The target is a DUF1805 domain-containing protein from Planctomycetota: MSQPLPRHTTRELSFENGTAIGISNRWNGGQYCSILTEAGIVGCGIYDLATATEFGQAIAIAKGTPEIPLVEPEDLFDAPIVGCTPRAEEIGVRPGMTGREAAELMLKAGP

The starting binder is an antibody Fv: VH: QITLKESGPTLVKPTQTLTLTCTFSGFSKSEGIVHDSWIRQPPGKALEWLASINKFDTKFNNPSLKSRLTVTKDTSKNQVVLTMTNMDPVDTATYYCARIDLGDRPYLVIDVWGQGTLVTVSS VL: DIQMTQSPSSLSTSVGDRVTITCRASQGIRKYLAWYQQKPGKAPKLLIYAASTLESGVASRFSGSGSGTDFTFTISSLQPEDVATYFCQQDYTIQFTFGQGTKLEIK

A model of the two together, with the target as the first chain:
Amino acid sequence: MSQPLPRHTTRELSFENGTAIGISNRWNGGQYCSILTEAGIVGCGIYDLATATEFGQAIAIAKGTPEIPLVEPEDLFDAPIVGCTPRAEEIGVRPGMTGREAAELMLKAGP
Amino acid sequence: QITLKESGPTLVKPTQTLTLTCTFSGFSKSEGIVHDSWIRQPPGKALEWLASINKFDTKFNNPSLKSRLTVTKDTSKNQVVLTMTNMDPVDTATYYCARIDLGDRPYLVIDVWGQGTLVTVSS
Amino acid sequence: DIQMTQSPSSLSTSVGDRVTITCRASQGIRKYLAWYQQKPGKAPKLLIYAASTLESGVASRFSGSGSGTDFTFTISSLQPEDVATYFCQQDYTIQFTFGQGTKLEIK
């Protein structure tokens, strides 16, 4: 029996402070989505904050719910940030903010 | 410079709903992300954050009071409004509005405080 | 939530003395701690943010140090105008919290 192919989608996302890239990846039993900026990433829980910290990266992790899972990058907009790296903190990202606010802060900071 | 002023009733009865308005005046060239917050201080006690609203109309509520709090923003009037339901004598406090400007510095520290308004809850 | 515990709750000392106030967080907050001064009937005034960065216009006798969970606020030489209550605040999360305060008096 054949299984569905994995899916990757990419699109531009417009924010007040610039343009980011939204991605969505889906495969058998898994998915993740992200908002990519030159300064850092707003993502779902699949990202490893410890590793990102070792490499000095700005990453913020948003959390979904069973009722509102994080599948498409727009799902991150209203999802709460539950953790972030020291580099993201330096940009101003804090746990309890939303993915939209984290993305805006990263875009404002720039590379 | 920007100034903040709280307005609303100074005396409410238990079970009543409190509505406080923060009016912003003056000039600001902030290009950053701002949070407008409500913070209270019971007599002789610690400051307690109640609620915030950002420029994107995202609302953040203190979880211990979440069902009682509503914060809204009227950009055309330069106002932020707090509504707090089911007031009780333990809610007697000085209520402050405050502004945090993350564009000025990337820290959630209060840049500007209102003068505060004492709200007494008693029968 | 992140609880902030200050020590001491009150302090009485002499002009010219060195004052030390401590603040402990219930979990690590890195450097994201601020100190405020509050005089009776007035809103708090920011003195220090990022644990050790002095706010513009604040006297150099005020200083702060620490990271993680343990933080110290110091007045190197107490002046009469420093009579106030002092609060710490964590700004590590959107749900920022304050210490209960330290009331500073002159003997």

The site combines helical residues, including Glu89, Glu101 and Leu105, with loops around Glu16 and from Arg94 to Thr98. VH covers the Glu101 side, VL covers the Glu89 side, and they meet over Arg94. Binder residues carry a VH or VL prefix, target residues carry none, and numbering runs sequentially along each chain. All structures and binding outcomes here are computed, with no experiment behind them.

## VH Tyr107Ile

Carrying VH Tyr107Ile, the predicted complex appears about as stable as that of the parent sequence, meaning the best design so far. Either side chain at this CDR-H3 position only grazes Arg94. VH Leu108 loses its packing on Met97 and VL Asp91 its salt bridge to Arg94, at no evident cost. The tyrosine stays.

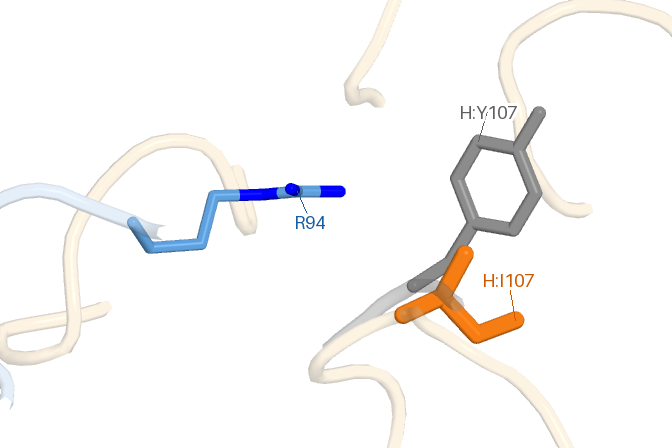
VH Tyr107Ile beside Arg94, with the old side chain gray, the new one orange and the target blue. Only one of the repeated predictions is pictured each time, with dashes for its possible hydrogen bonds; the text counts only contacts that most of the models share.

## VL Ile94Val

With VL Ile94Val in place, predicted binding rises. This CDR-L3 residue keeps its main-chain hydrogen bond with Pro95 and its packing on Gly96, and now also reaches Met97. Being one carbon shorter may let valine settle more closely against the target loop. The edit is carried forward.

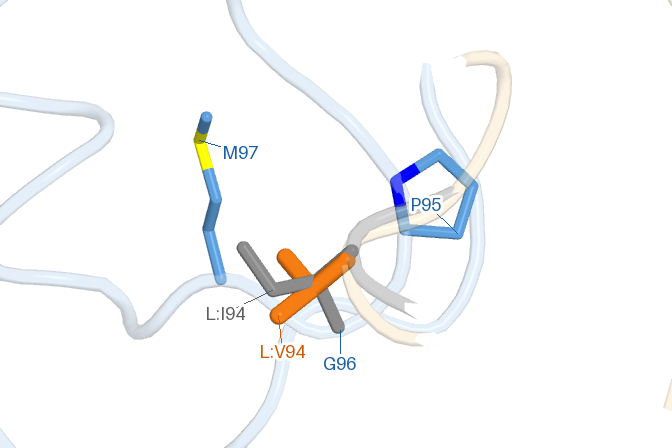
VL Ile94Val with Pro95, Gly96 and Met97.

## VH Ile33Val

The VH Ile33Val mutant is predicted to bind more tightly than the parent sequence. In CDR-H1, isoleucine lies against Glu101, Glu104 and Leu105. Valine gives up Glu104, while VH Leu102 gains packing on Gly92 and Leu105, so the benefit may lie in how the neighbouring loops fit. This edit is kept too.

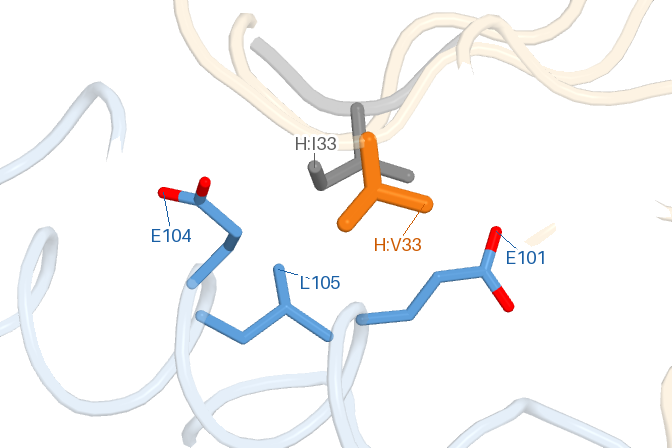
VH Ile33Val with Glu101, Glu104 and Leu105.

## VL Asp91Lys

VL Asp91Lys makes the modelled antibody bind far worse. The CDR-L3 aspartate holds Arg94 through a salt bridge and a backbone hydrogen bond. Lysine would bring a positive charge up to that arginine, a plausible source of trouble, but the mutant cannot be placed reliably enough to read its contacts. We keep the aspartate.

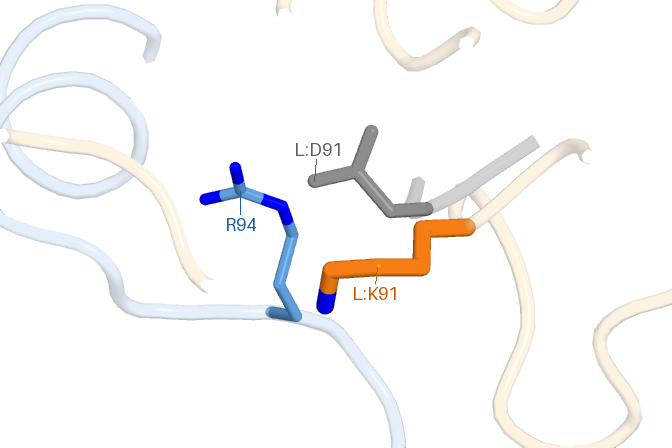
VL Asp91Lys near Arg94, with the mutant laid onto the pose of the parent sequence.

## VH Gly32Tyr

For VH Gly32Tyr, computed binding goes down. The CDR-H1 glycine hydrogen-bonds through its backbone to Glu16. Tyrosine instead rests on Asn17 and Lys108 and hydrogen-bonds to the lysine, while VH Leu102 leaves Gly92 and Leu105. The new contacts apparently do not make up for a backbone arrangement that glycine allows, and the edit is dropped.

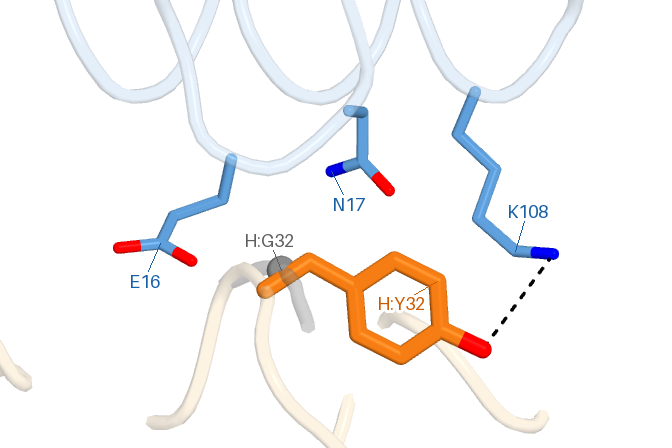
VH Gly32Tyr with Glu16, Asn17 and Lys108.

## VH Val33His

Carrying VH Val33His, the modelled complex looks about as stable as with the parent sequence. Histidine preserves the packing on Glu101 and Leu105 and adds a hydrogen bond to Glu101. VL Tyr92 picks up Pro95, but packing by VH Asn54, VH Thr58 and VH Leu102 thins, perhaps cancelling the gains. Since histidine fits, size alone cannot explain valine's advantage over isoleucine. Valine stays.

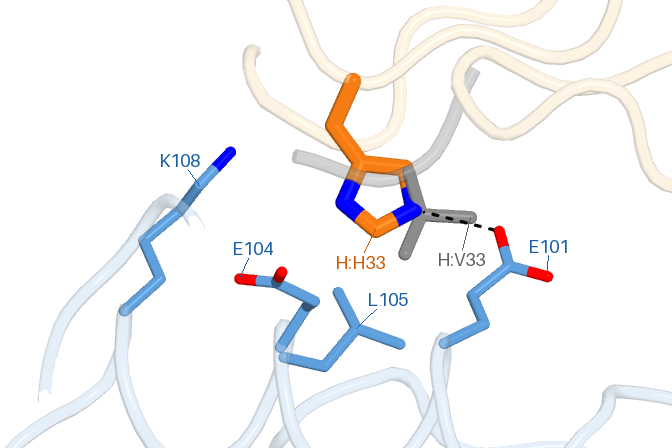
VH Val33His with Glu101, Glu104, Leu105 and Lys108.

## VL Tyr92Asp

With VL Tyr92Asp in place, predicted binding falls. The CDR-L3 tyrosine hydrogen-bonds to Glu89, whereas aspartate merely brushes Arg94 and Pro95. It is probably too short, and unfavourably charged, to partner a glutamate. The VL Asp91 salt bridge and some VH Leu102 packing also disappear. We retain the tyrosine.

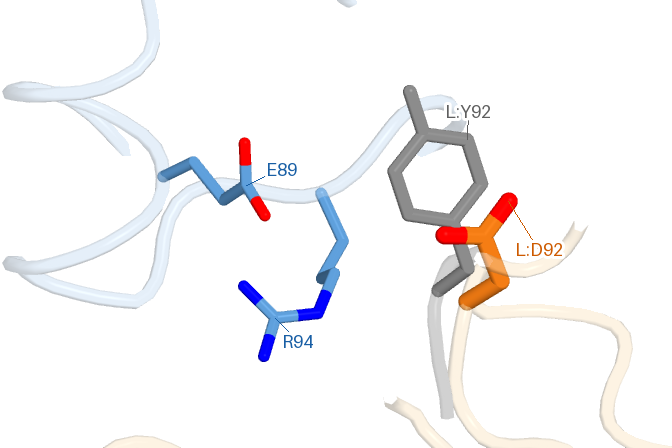
VL Tyr92Asp with Glu89 and Arg94.

## VL Arg30Met

The VL Arg30Met mutant is expected to bind more loosely than the parent sequence. From CDR-L1, arginine lies against Pro86 and forms a salt bridge with Glu89. Methionine is long but uncharged, and makes only glancing contact with Glu89. The lost charge pair and packing are the likely cause, and arginine stays.

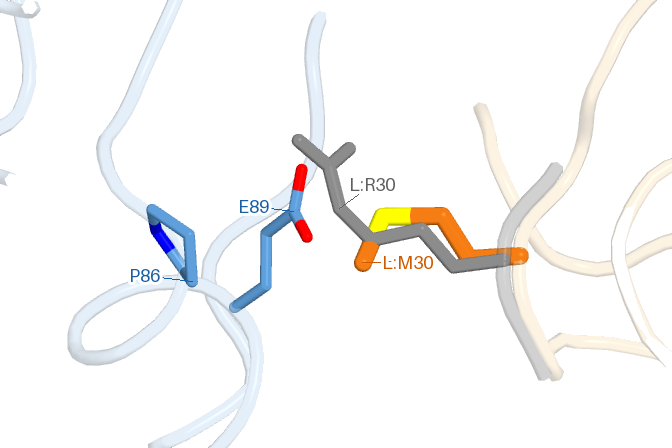
VL Arg30Met with Pro86 and Glu89.

## VH Phe60Tyr

VH Phe60Tyr makes the antibody a worse binder in the prediction. In the current parent sequence, this CDR-H2 phenylalanine only skims Gly96, Met97, Thr98 and Glu101. Tyrosine packs against Met97 and Glu101 and hydrogen-bonds to Glu101 and the Thr98 backbone. Elsewhere, VH Phe56 and VH Pro106 gain packing, while VH Leu102 loses Gly92 and Met97. These richer contacts do not readily explain the decline, and the edit is set aside.

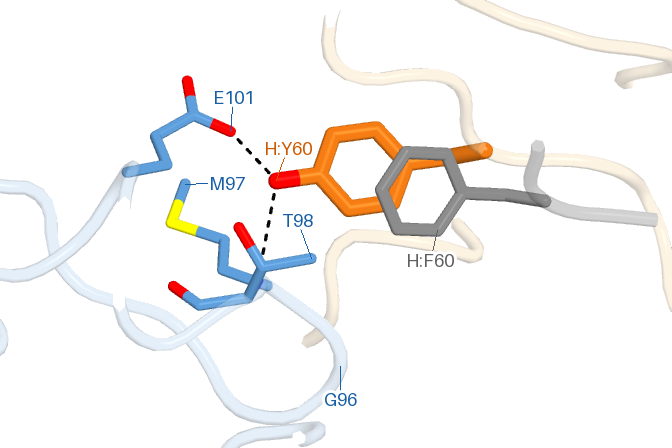
VH Phe60Tyr with Gly96, Met97, Thr98 and Glu101.

## VH Gly103Gln

For VH Gly103Gln, computed binding stays roughly where it was. The CDR-H3 glycine hardly reaches Lys108, whereas glutamine rests on it and hydrogen-bonds to Asn17. VH Leu102 meanwhile comes off Gly92 and Leu105, so this may be an even trade. The parent sequence is unchanged.

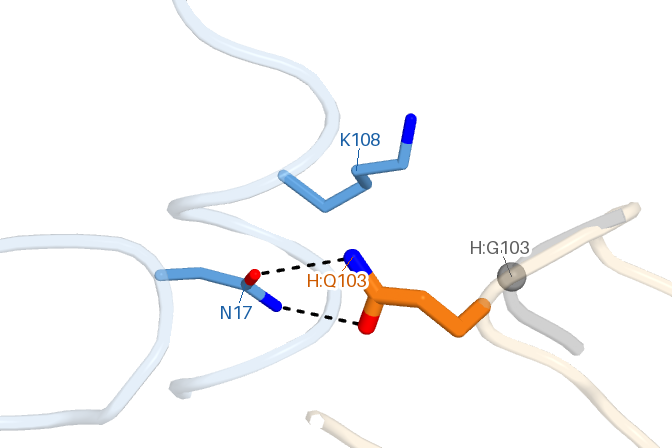
VH Gly103Gln with Asn17 and Lys108.

## VL Thr93Gln

Carrying VL Thr93Gln, the predicted complex is about as stable as that of the parent sequence. Threonine in CDR-L3 sits at the fringe of Arg94 and Pro95. Glutamine packs against Pro95, and VH Phe60 gains contact with Thr98, but these additions seem to count for little. We keep threonine.

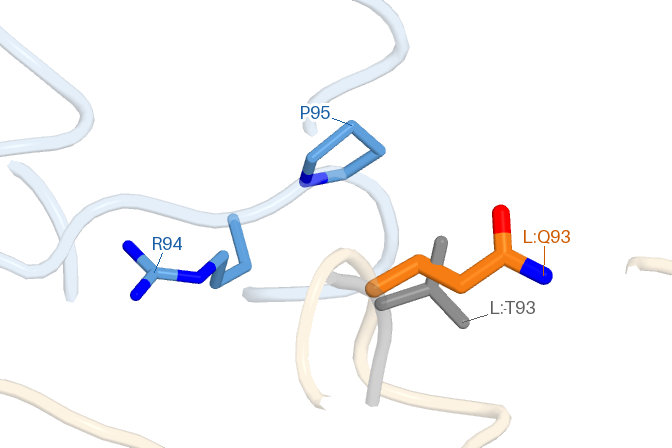
VL Thr93Gln with Arg94 and Pro95.

## VH Gly32Arg

With VH Gly32Arg in place, modelled binding falls steeply. One might expect arginine to pair with Glu16, but it finds no lasting partner on the target. The backbone hydrogen bond to Glu16 goes, as does VH Leu102 packing on Gly92 and Leu105. As with tyrosine, a large side chain probably disturbs the loop, this time with nothing in return. Glycine stays.

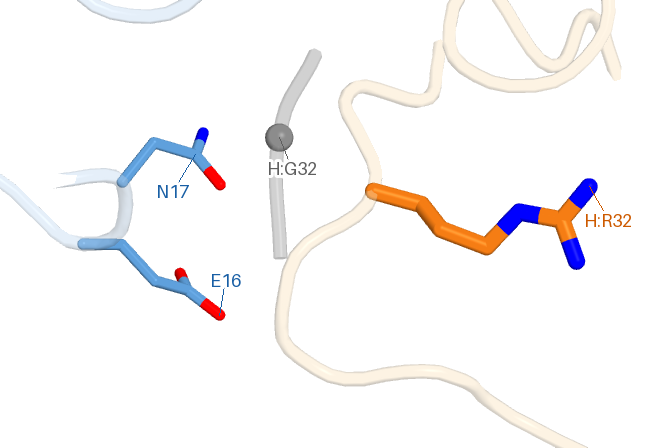
VH Gly32Arg with Glu16 and Asn17.

## VL Asp91Trp

The VL Asp91Trp mutant is predicted to bind far more loosely than the parent sequence. The salt bridge and backbone hydrogen bond to Arg94 vanish, tryptophan lies on Gly96, and the antibody shifts. VH picks up contacts with Met97, Glu16 and Asp78, but VL Tyr32 leaves Glu89 and VH Leu102 leaves Gly92 and Met97. Together with lysine, this suggests that the space beside Arg94 suits a short acidic residue. The edit is dropped.

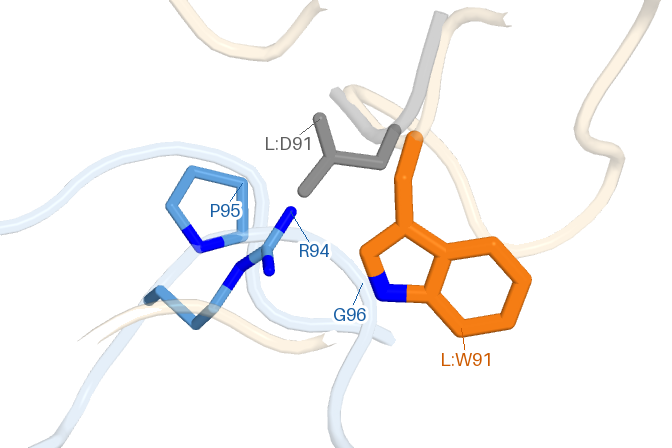
VL Asp91Trp with Arg94, Pro95 and Gly96, the old binder laid onto the mutant's pose.

## VH Thr58Gln

VH Thr58Gln makes the modelled antibody bind better. Threonine in CDR-H2 simply rests on Thr98. Glutamine keeps that packing and hydrogen-bonds to Asp78, Thr98 and the Phe77 backbone, presumably because its amide reaches farther and can both donate and accept. VH Phe60 now sits firmly on Met97, Thr98 and Glu101, although VH Asn54 loses packing on Glu101 and VH Leu102 on Gly92 and Leu105. The edit joins the parent sequence.

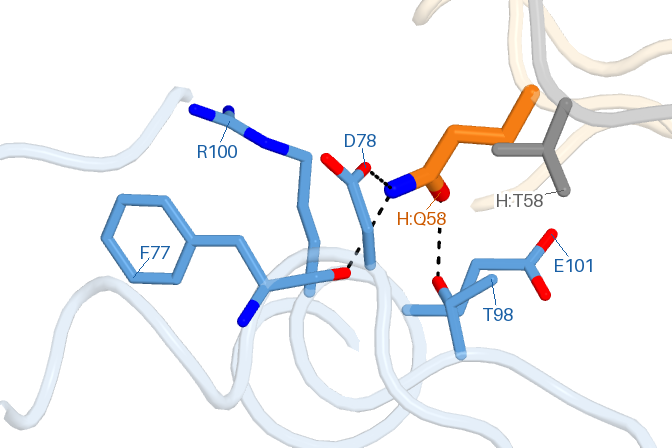
VH Thr58Gln with Phe77, Asp78, Thr98, Arg100 and Glu101.

## VH Phe60Arg

For VH Phe60Arg, predicted binding goes down. Arginine exchanges the ring's packing on Met97, Thr98 and Glu101 for a salt bridge to Glu101, and VH Leu102 also loses Met97. A charge pair seems a poor substitute for covering that methionine, so phenylalanine stays.

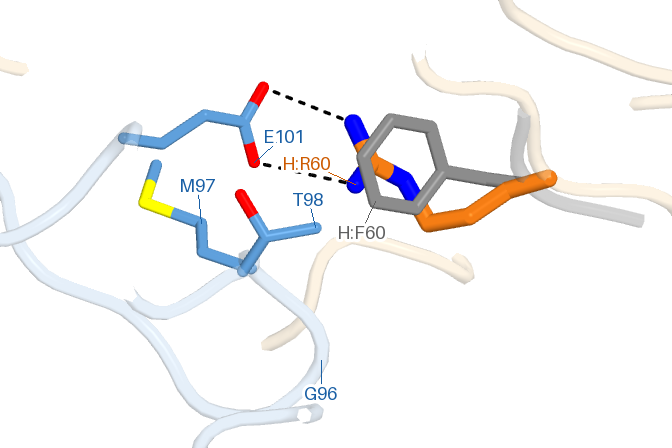
VH Phe60Arg with Gly96, Met97, Thr98 and Glu101.

## VH Phe60His

Carrying VH Phe60His, the computed complex appears less stable than with the parent sequence. Histidine still lies on Met97, but trades packing on Thr98 and Glu101 for hydrogen bonds to Glu101 and the Gly96 backbone. Tyrosine, arginine and histidine all add polarity here and all cost VH Leu102 its contact with Met97, which suggests that this patch prefers a nonpolar ring. We keep phenylalanine.

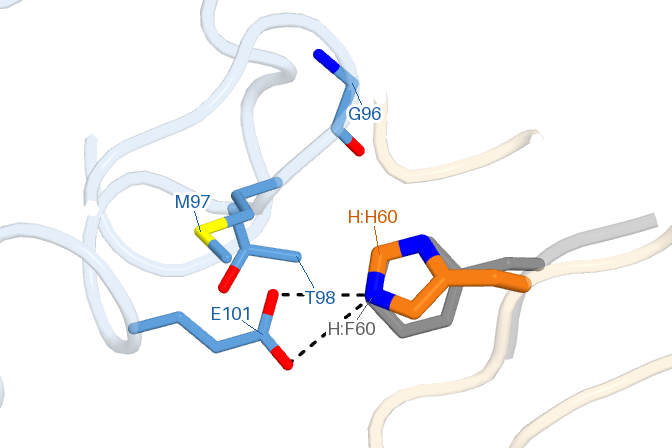
VH Phe60His with Gly96, Met97, Thr98 and Glu101.

## What the target asks of a binder

The highest-ranked design combines VH Ile33Val + VH Thr58Gln + VL Ile94Val. It has a confidently modelled interface and is predicted to bind far better than the start.

Its sequence is: VH: QITLKESGPTLVKPTQTLTLTCTFSGFSKSEGVVHDSWIRQPPGKALEWLASINKFDQKFNNPSLKSRLTVTKDTSKNQVVLTMTNMDPVDTATYYCARIDLGDRPYLVIDVWGQGTLVTVSS VL: DIQMTQSPSSLSTSVGDRVTITCRASQGIRKYLAWYQQKPGKAPKLLIYAASTLESGVASRFSGSGSGTDFTFTISSLQPEDVATYFCQQDYTVQFTFGQGTKLEIK

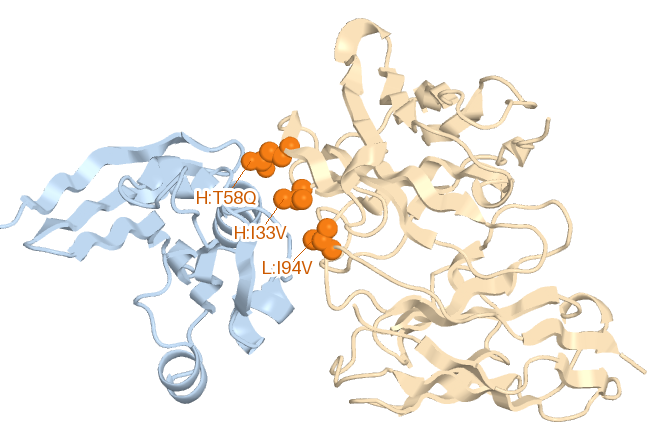
The whole final complex, with the target pale blue, the binder pale orange and the side chains that differ from the start as orange spheres.

Around Arg94 and Glu89, the predictions favour complementary charges and hydrogen bonds: VL Asp91 for the arginine, and VL Arg30 and VL Tyr92 for the glutamate. Over Met97 they favour nonpolar side chains, namely the compact VL Val94 and the plain ring of VH Phe60. Beside these, the long amide of VH Gln58 suits Phe77, Asp78 and Thr98. Against Glu101 and Leu105, VH position 33 does best with valine or histidine among the residues tried.

VH His35 and VH Asn54 hydrogen-bond to Glu101, VH Lys55 pairs with Glu16, and VH Pro106, VH Leu108 and VL Tyr32 surround Arg94, though no edit tests their importance. VH positions 103 and 107 and VL position 93 tolerate the substitutions tried without benefiting.

The predictions argue against bulk at VH position 32, a large or positive residue at VL position 91, removing the partners of Glu89, and polar groups at VH position 60. Added contacts alone are a poor guide, and each has to be weighed against the packing and backbone interactions it displaces.